User: The target is a TonB-dependent receptor domain-containing protein from Vibrio, possibly just one domain of it: GGNIYGNPDLDPETSLNKEISVLYQGDSGLDVTLTAFHNEFKDKITRVVCPDTLCTDGPNQWGADPTYRINVDEAVTQGVEATLAKPLTETIYLSSSYTFTDSEQKTGEYKGMPLQQLPKHLFNVDVTWQTTYNLESWTKVTYRGK

The starting design is a 72-residue minibinder: DRKGRRLARFLKFMLRQYLPYVDDPDDRERIEEAAAEALDYLRREGPSPRGIRAFFRFLSLARRFMRFYLFR

Where does it sit?

Expert: It lies across the target's strands. Its first helix runs from target Q25 and D31 toward D126 and W138, while its third crosses target L23, the acidic E19 and E81, and a greasy patch around F37, F41 and L118. All structures here are computed, and every effect on binding is a judgment from a modelled interface, not a measurement.

User: What does R to K at position 16, in the binder's first helix, do?

Expert: It is predicted to be damaging. Lysine keeps the salt bridge to target D126 and the contact with W138, but loses the hydrogen bond to T128. Arginine's branched tip probably serves both polar partners better, so R16 stays.

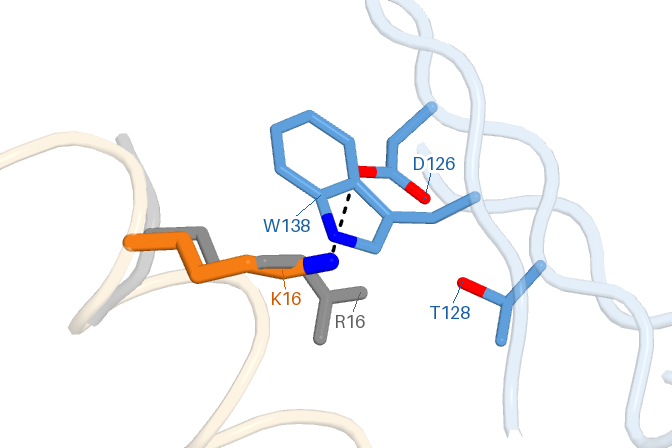
R to K at position 16 beside target D126, T128 and W138, with the old side chain gray, the new one orange and target residues blue. Throughout, dashed lines are the polar contacts of just the one model drawn; the text goes by what most predictions agree on, which may be fewer bonds.

User: And F to V at position 13, one turn earlier?

Expert: The modelled interface improves, and this becomes the baseline. Phenylalanine touches target S95, S96, S97 and D126, valine only S95 and D126. Elsewhere, binder Y21 gains a hydrogen bond to target R144, and binder R67 one to N39. A smaller side chain may let the helix settle closer to this polar surface.

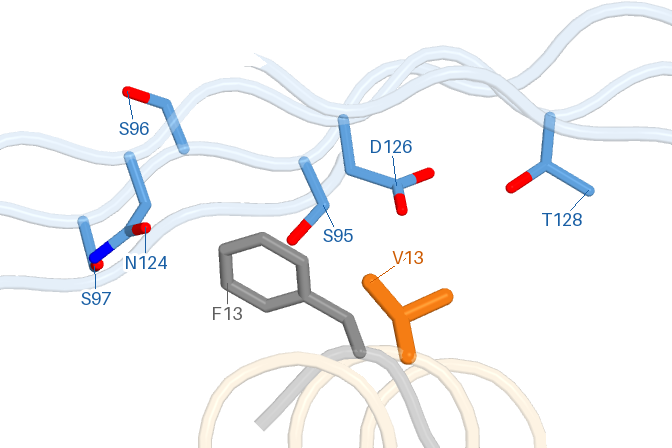
F to V at position 13, near target S95, S97 and D126.

User: What about R to Y at position 63 with L to H at position 70, both in the third helix?

Expert: The pair is expected to hurt badly and is dropped. Tyrosine hydrogen-bonds to target E81 but gives up arginine's salt bridges to E19 and E81. Histidine bonds to target R144, whereas leucine only grazes the loop around L118. The binder shifts and its Y21 loses R144. Either change could be responsible.

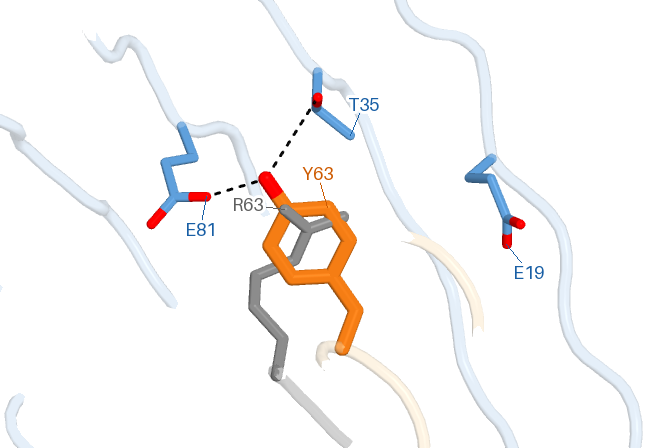
R to Y at position 63, with target E19, T35 and E81.

User: How do R to F at position 6 and F to Y at position 71 fare together?

Expert: They are predicted to destabilize the complex severely, so the baseline stands. In the first helix, F6 still touches target G29 but lacks arginine's salt bridge to D31 and hydrogen bond to the G26 backbone. At the third helix's end, Y71 leaves target K44 and L115 and just brushes Q117. Both ends of the interface lose contacts, so the blame cannot be divided.

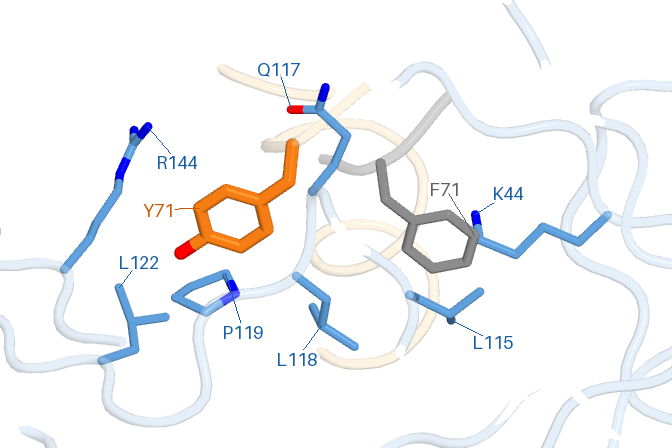
F to Y at position 71, near target K44, L115 and Q117.

User: What happens with M to Q at position 14, in the first helix?

Expert: It is predicted to be tolerated, though it is not adopted. Methionine rests on target T83, while glutamine hardly reaches S95. That nonpolar contact seems to contribute little.

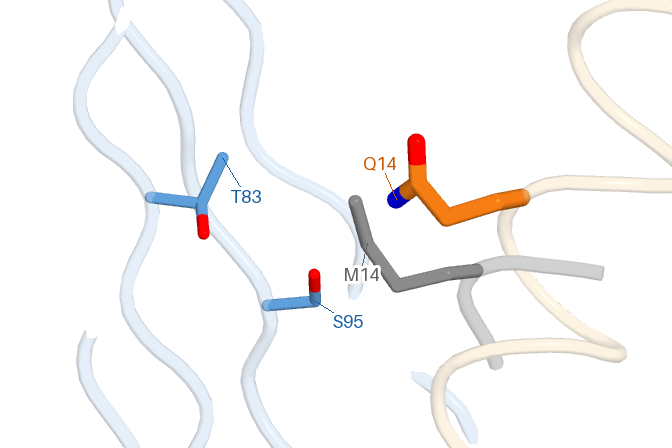
M to Q at position 14, with target T83 and S95.

User: And K to I at position 3, at the start of that helix?

Expert: The modelled interaction gets much weaker, and K3 is retained. With lysine, this position lies against target Q25 and makes a backbone hydrogen bond to it. Isoleucine scarcely touches Q25, and the binder moves, breaking the bond from its Y21 to target R144. The long, flexible lysine may help hold the helix in register.

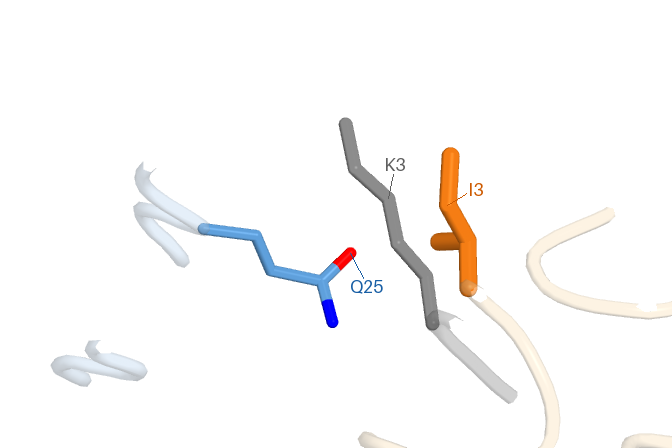
K to I at position 3, beside target Q25.

User: Suppose the third helix gets R to H at position 63 and R to Q at position 64?

Expert: The modelled interface holds about level, and the baseline is unchanged. Histidine replaces the salt bridges to target E19 and E81 with hydrogen bonds to both. Glutamine nearly loses contact where R64 touches target N17 and N39. Engaging both acids may matter more at position 63 than carrying a full charge.

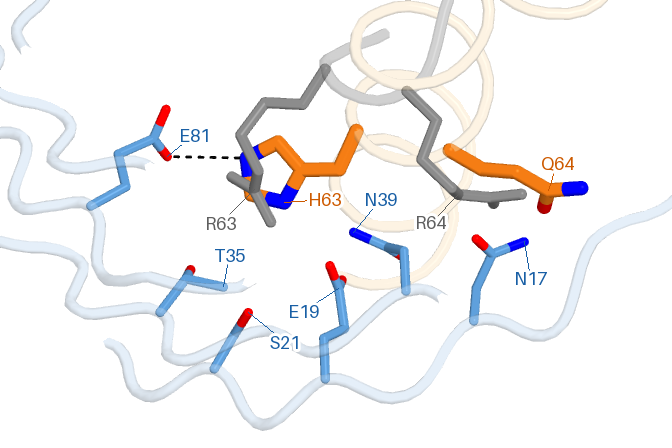
R to H at position 63 and R to Q at position 64, near target N17, E19, N39 and E81.

User: Then what of R to K at position 63 with L to N at position 70?

Expert: This round is expected to hurt, and neither change is kept. Lysine retains the salt bridge to target E81 but misses E19, and asparagine, like leucine, only skims the loop at target L118. Losing one acid is a plausible cause, though a polar residue at position 70 could also cost something.

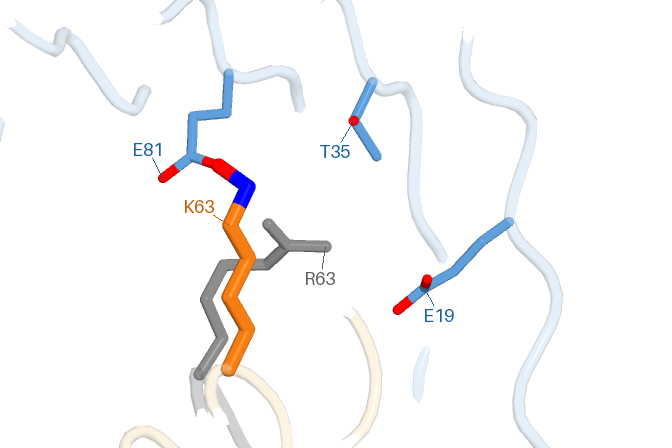
R to K at position 63, with target E19, T35 and E81.

User: How about L to D at position 7 and R to I at position 72?

Expert: The modelled interface deteriorates sharply, so both are discarded. In the first helix, leucine covers target L23 and Q25, while aspartate only hydrogen-bonds to Q25. The binder's terminal residue goes from grazing target Q117 to no stable contact. Putting a charge beside the nonpolar L23 is the likelier problem, but it is not tested alone.

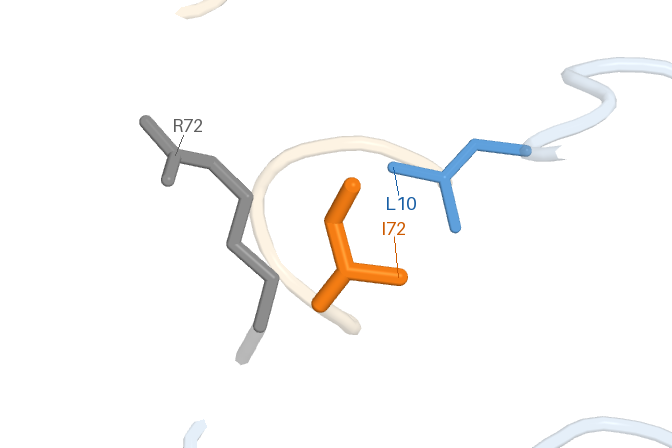
R to I at position 72, with target L10.

User: What comes of F to M at position 10 with A to G at position 62?

Expert: Together they are predicted to be advantageous and form the new baseline. Phenylalanine touches target D31, T83, L84 and A85; methionine keeps D31 and A85 and adds T33. Binder M14 also reaches target S97. A flexible chain may fit these strands better, but the credit is uncertain: position 62, in the third helix, has no lasting target contact either way, yet could act indirectly.

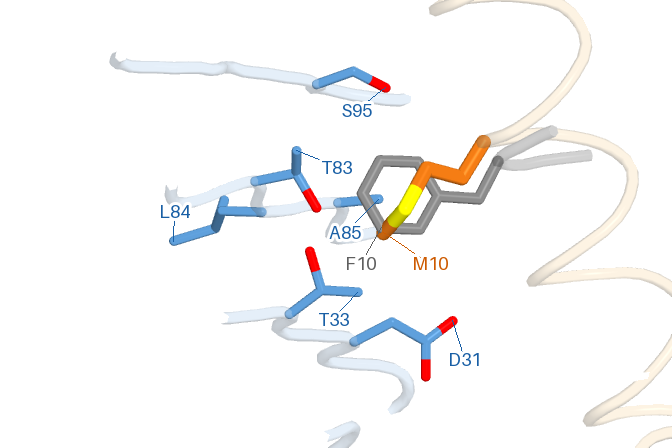
F to M at position 10, among target D31, T33, T83, L84 and A85.

User: What does R to K at position 6 do by itself?

Expert: It is predicted to be highly damaging, and R6 stays. Lysine preserves the salt bridge to target D31 and the contact with G29, but loses the hydrogen bond to the G26 backbone. Positive charge alone appears insufficient: arginine's longer, forked end can engage both the acid and the backbone.

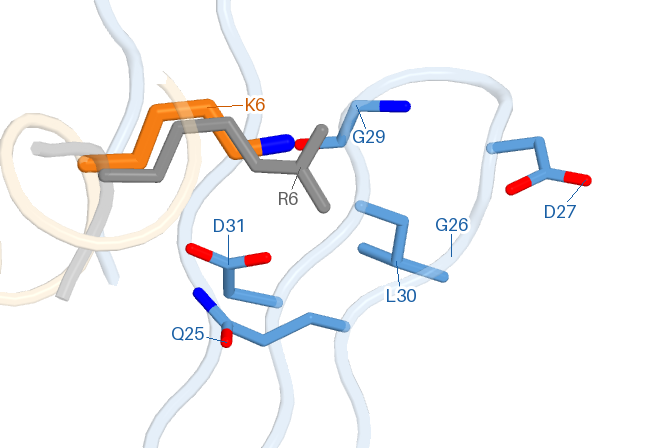
R to K at position 6, near target G26, G29 and D31.

User: And R to H at position 9, a turn further along?

Expert: The modelled interaction is about as strong as before, so the baseline keeps R9. Histidine still lies on target Y93 and adds T128, while the baseline's salt bridge to E136 disappears. That bridge looks dispensable, or the new contact offsets it.

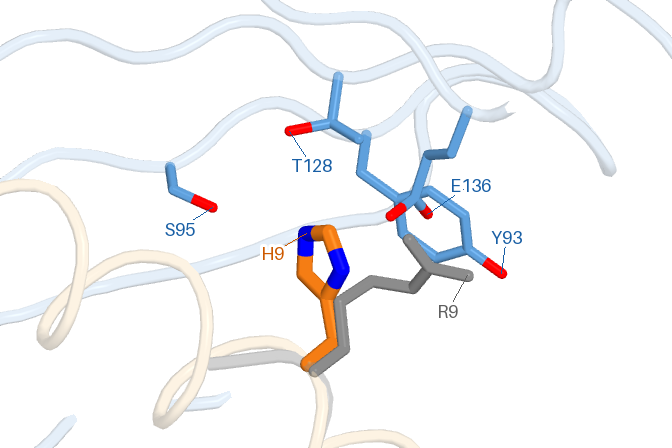
R to H at position 9, with target Y93, T128 and E136.

User: What about M to N at position 14 with S to N at position 60?

Expert: The pair is predicted to be tolerated but is not carried forward. N14 leaves target T83 and S97 altogether, again suggesting an undemanding position. In the third helix, N60 touches target E19 without serine's hydrogen bond. Binder R64 gains a salt bridge to E19, which may compensate.

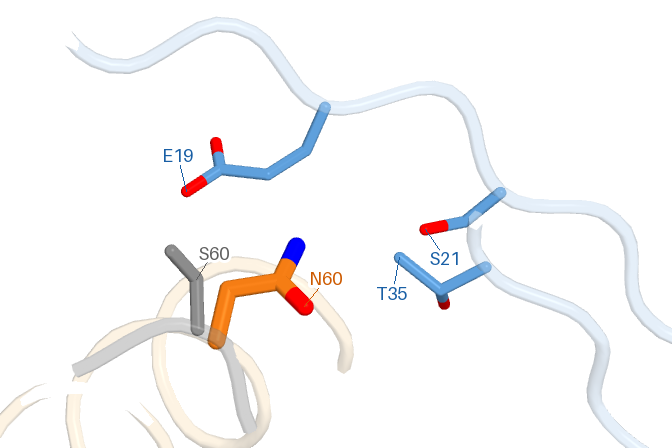
S to N at position 60, near target E19, S21 and T35.

User: Late in the third helix, how do R to I at position 67 and F to Y at position 68 fare?

Expert: They are predicted to stabilize the complex, and both join the baseline. Arginine touches target F37, T101 and L118; isoleucine keeps F37 and L118 and trades T101 for F41 and T77. Tyrosine retains phenylalanine's contacts with target F41 and K44. Binder L70 and F71 also settle onto target L118 and F41, respectively. A nonpolar residue plausibly suits this greasy patch better than a charge, though the two changes are not separated.

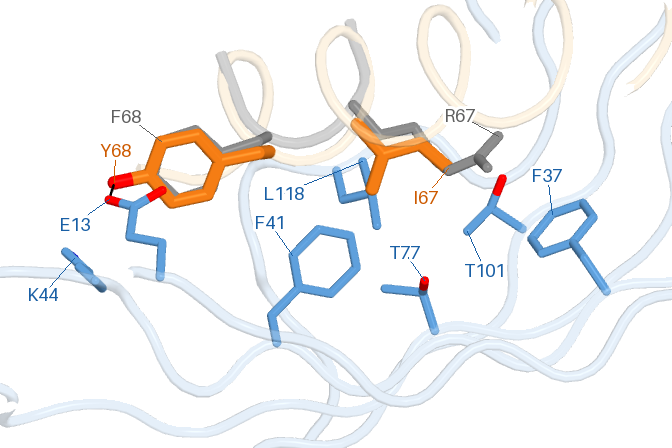
R to I at position 67 and F to Y at position 68, near target F37, F41, K44, T77 and L118.

User: And R to Q at position 64 with F to M at position 71?

Expert: The modelled interface is essentially unchanged, as is the baseline. Glutamine keeps target N39 but loses N17. Methionine preserves phenylalanine's contacts with target F41 and L115 and adds K44, so position 71 seems not to require a ring.

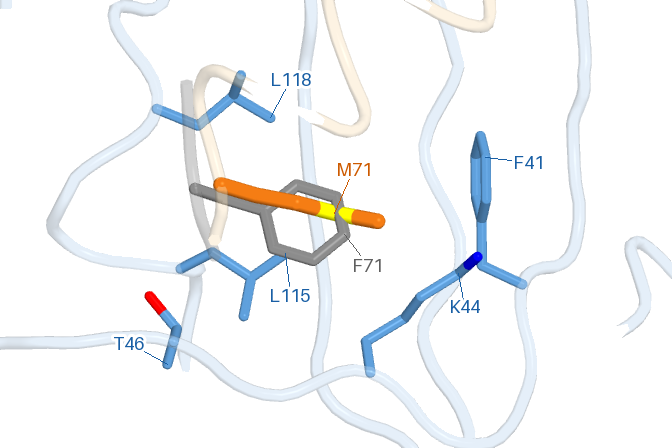
F to M at position 71, with target F41, K44 and L115.

User: What happens with L to Q at position 7 and F to Y at position 56?

Expert: The modelled interaction gets weaker, and neither is adopted. Glutamine largely withdraws from target L23 and Q25. In the third helix, tyrosine adds a hydrogen bond to the target's L23 backbone but loses T33, and binder I52 comes off L23. Thinner nonpolar cover there may outweigh the new bond, with either change contributing.

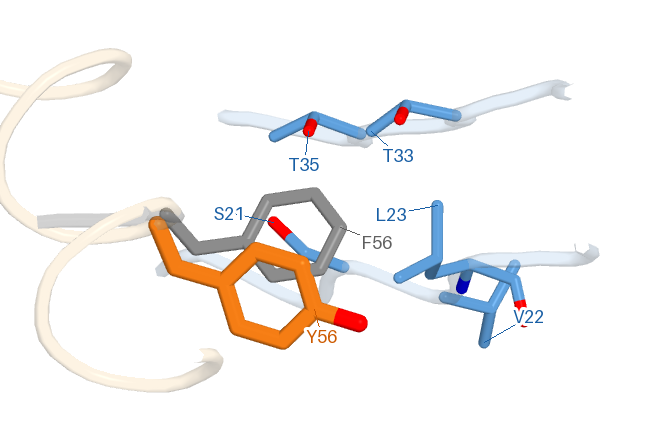
F to Y at position 56, near target S21, V22, L23 and T33.

User: How about R to E at position 6 with L to A at position 70?

Expert: That is expected to hurt, so the baseline stands. Glutamate loses the bond to the target's G26 backbone and puts a negative charge beside D31. Alanine keeps target L118 but swaps P119 for Q117. Repulsion is a likely contributor, though the contacts do not explain why this pair costs less than lysine at position 6 did in its round.

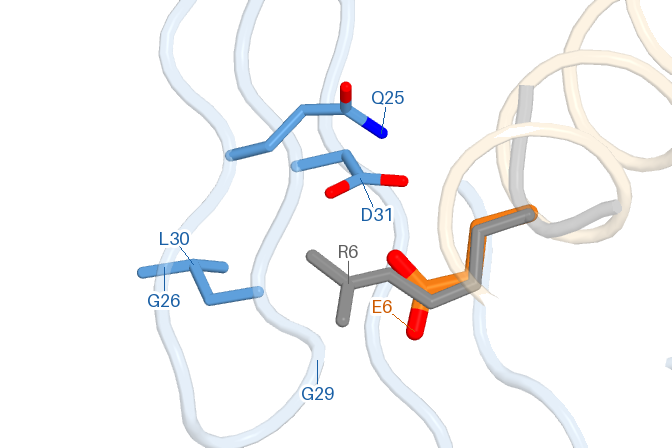
R to E at position 6, with target G26, G29 and D31.

User: Which design comes out best overall?

Expert: The best design is: DRKGRRLARMLKVMLRQYLPYVDDPDDRERIEEAAAEALDYLRREGPSPRGIRAFFRFLSLGRRFMIYYLFR

It carries F to M at position 10, F to V at position 13, A to G at position 62, R to I at position 67 and F to Y at position 68. Its modelled interface is confidently predicted and much improved over the start.

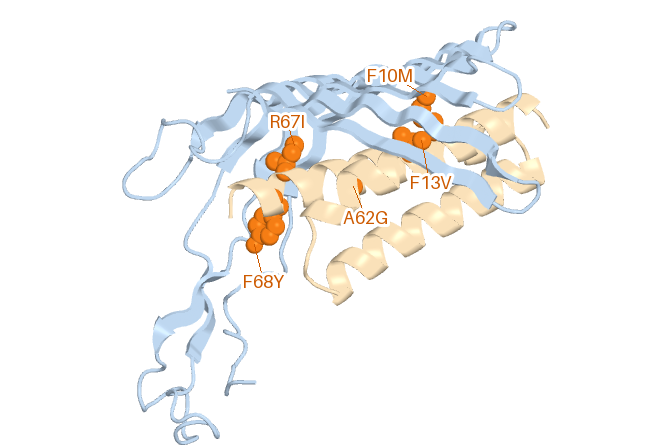
The final complex, with the target pale blue, the binder pale orange and the changed side chains as orange spheres.

User: So what does this target want from a binder?

Expert: In the binder's first helix, the predictions favor lysine at position 3 against target Q25, arginine at 6 for D31 and the G26 backbone, and arginine at 16 for D126 and T128. They prefer valine to phenylalanine at 13.

Paired changes give less certain guidance. They favor methionine at binder position 10, nonpolar residues at 7 and 56 over target L23, and arginine or histidine at 63 to engage both E19 and E81. Around target F41 and L118, they favor I67, Y68 and L70, with phenylalanine or methionine at 71.

Binder positions 9, 14, 60 and 64 accept the substitutions tried. The predictions argue against lysine in place of R6 or R16, isoleucine at 3 and, more tentatively, an acid beside target D31 or polar side chains over L23.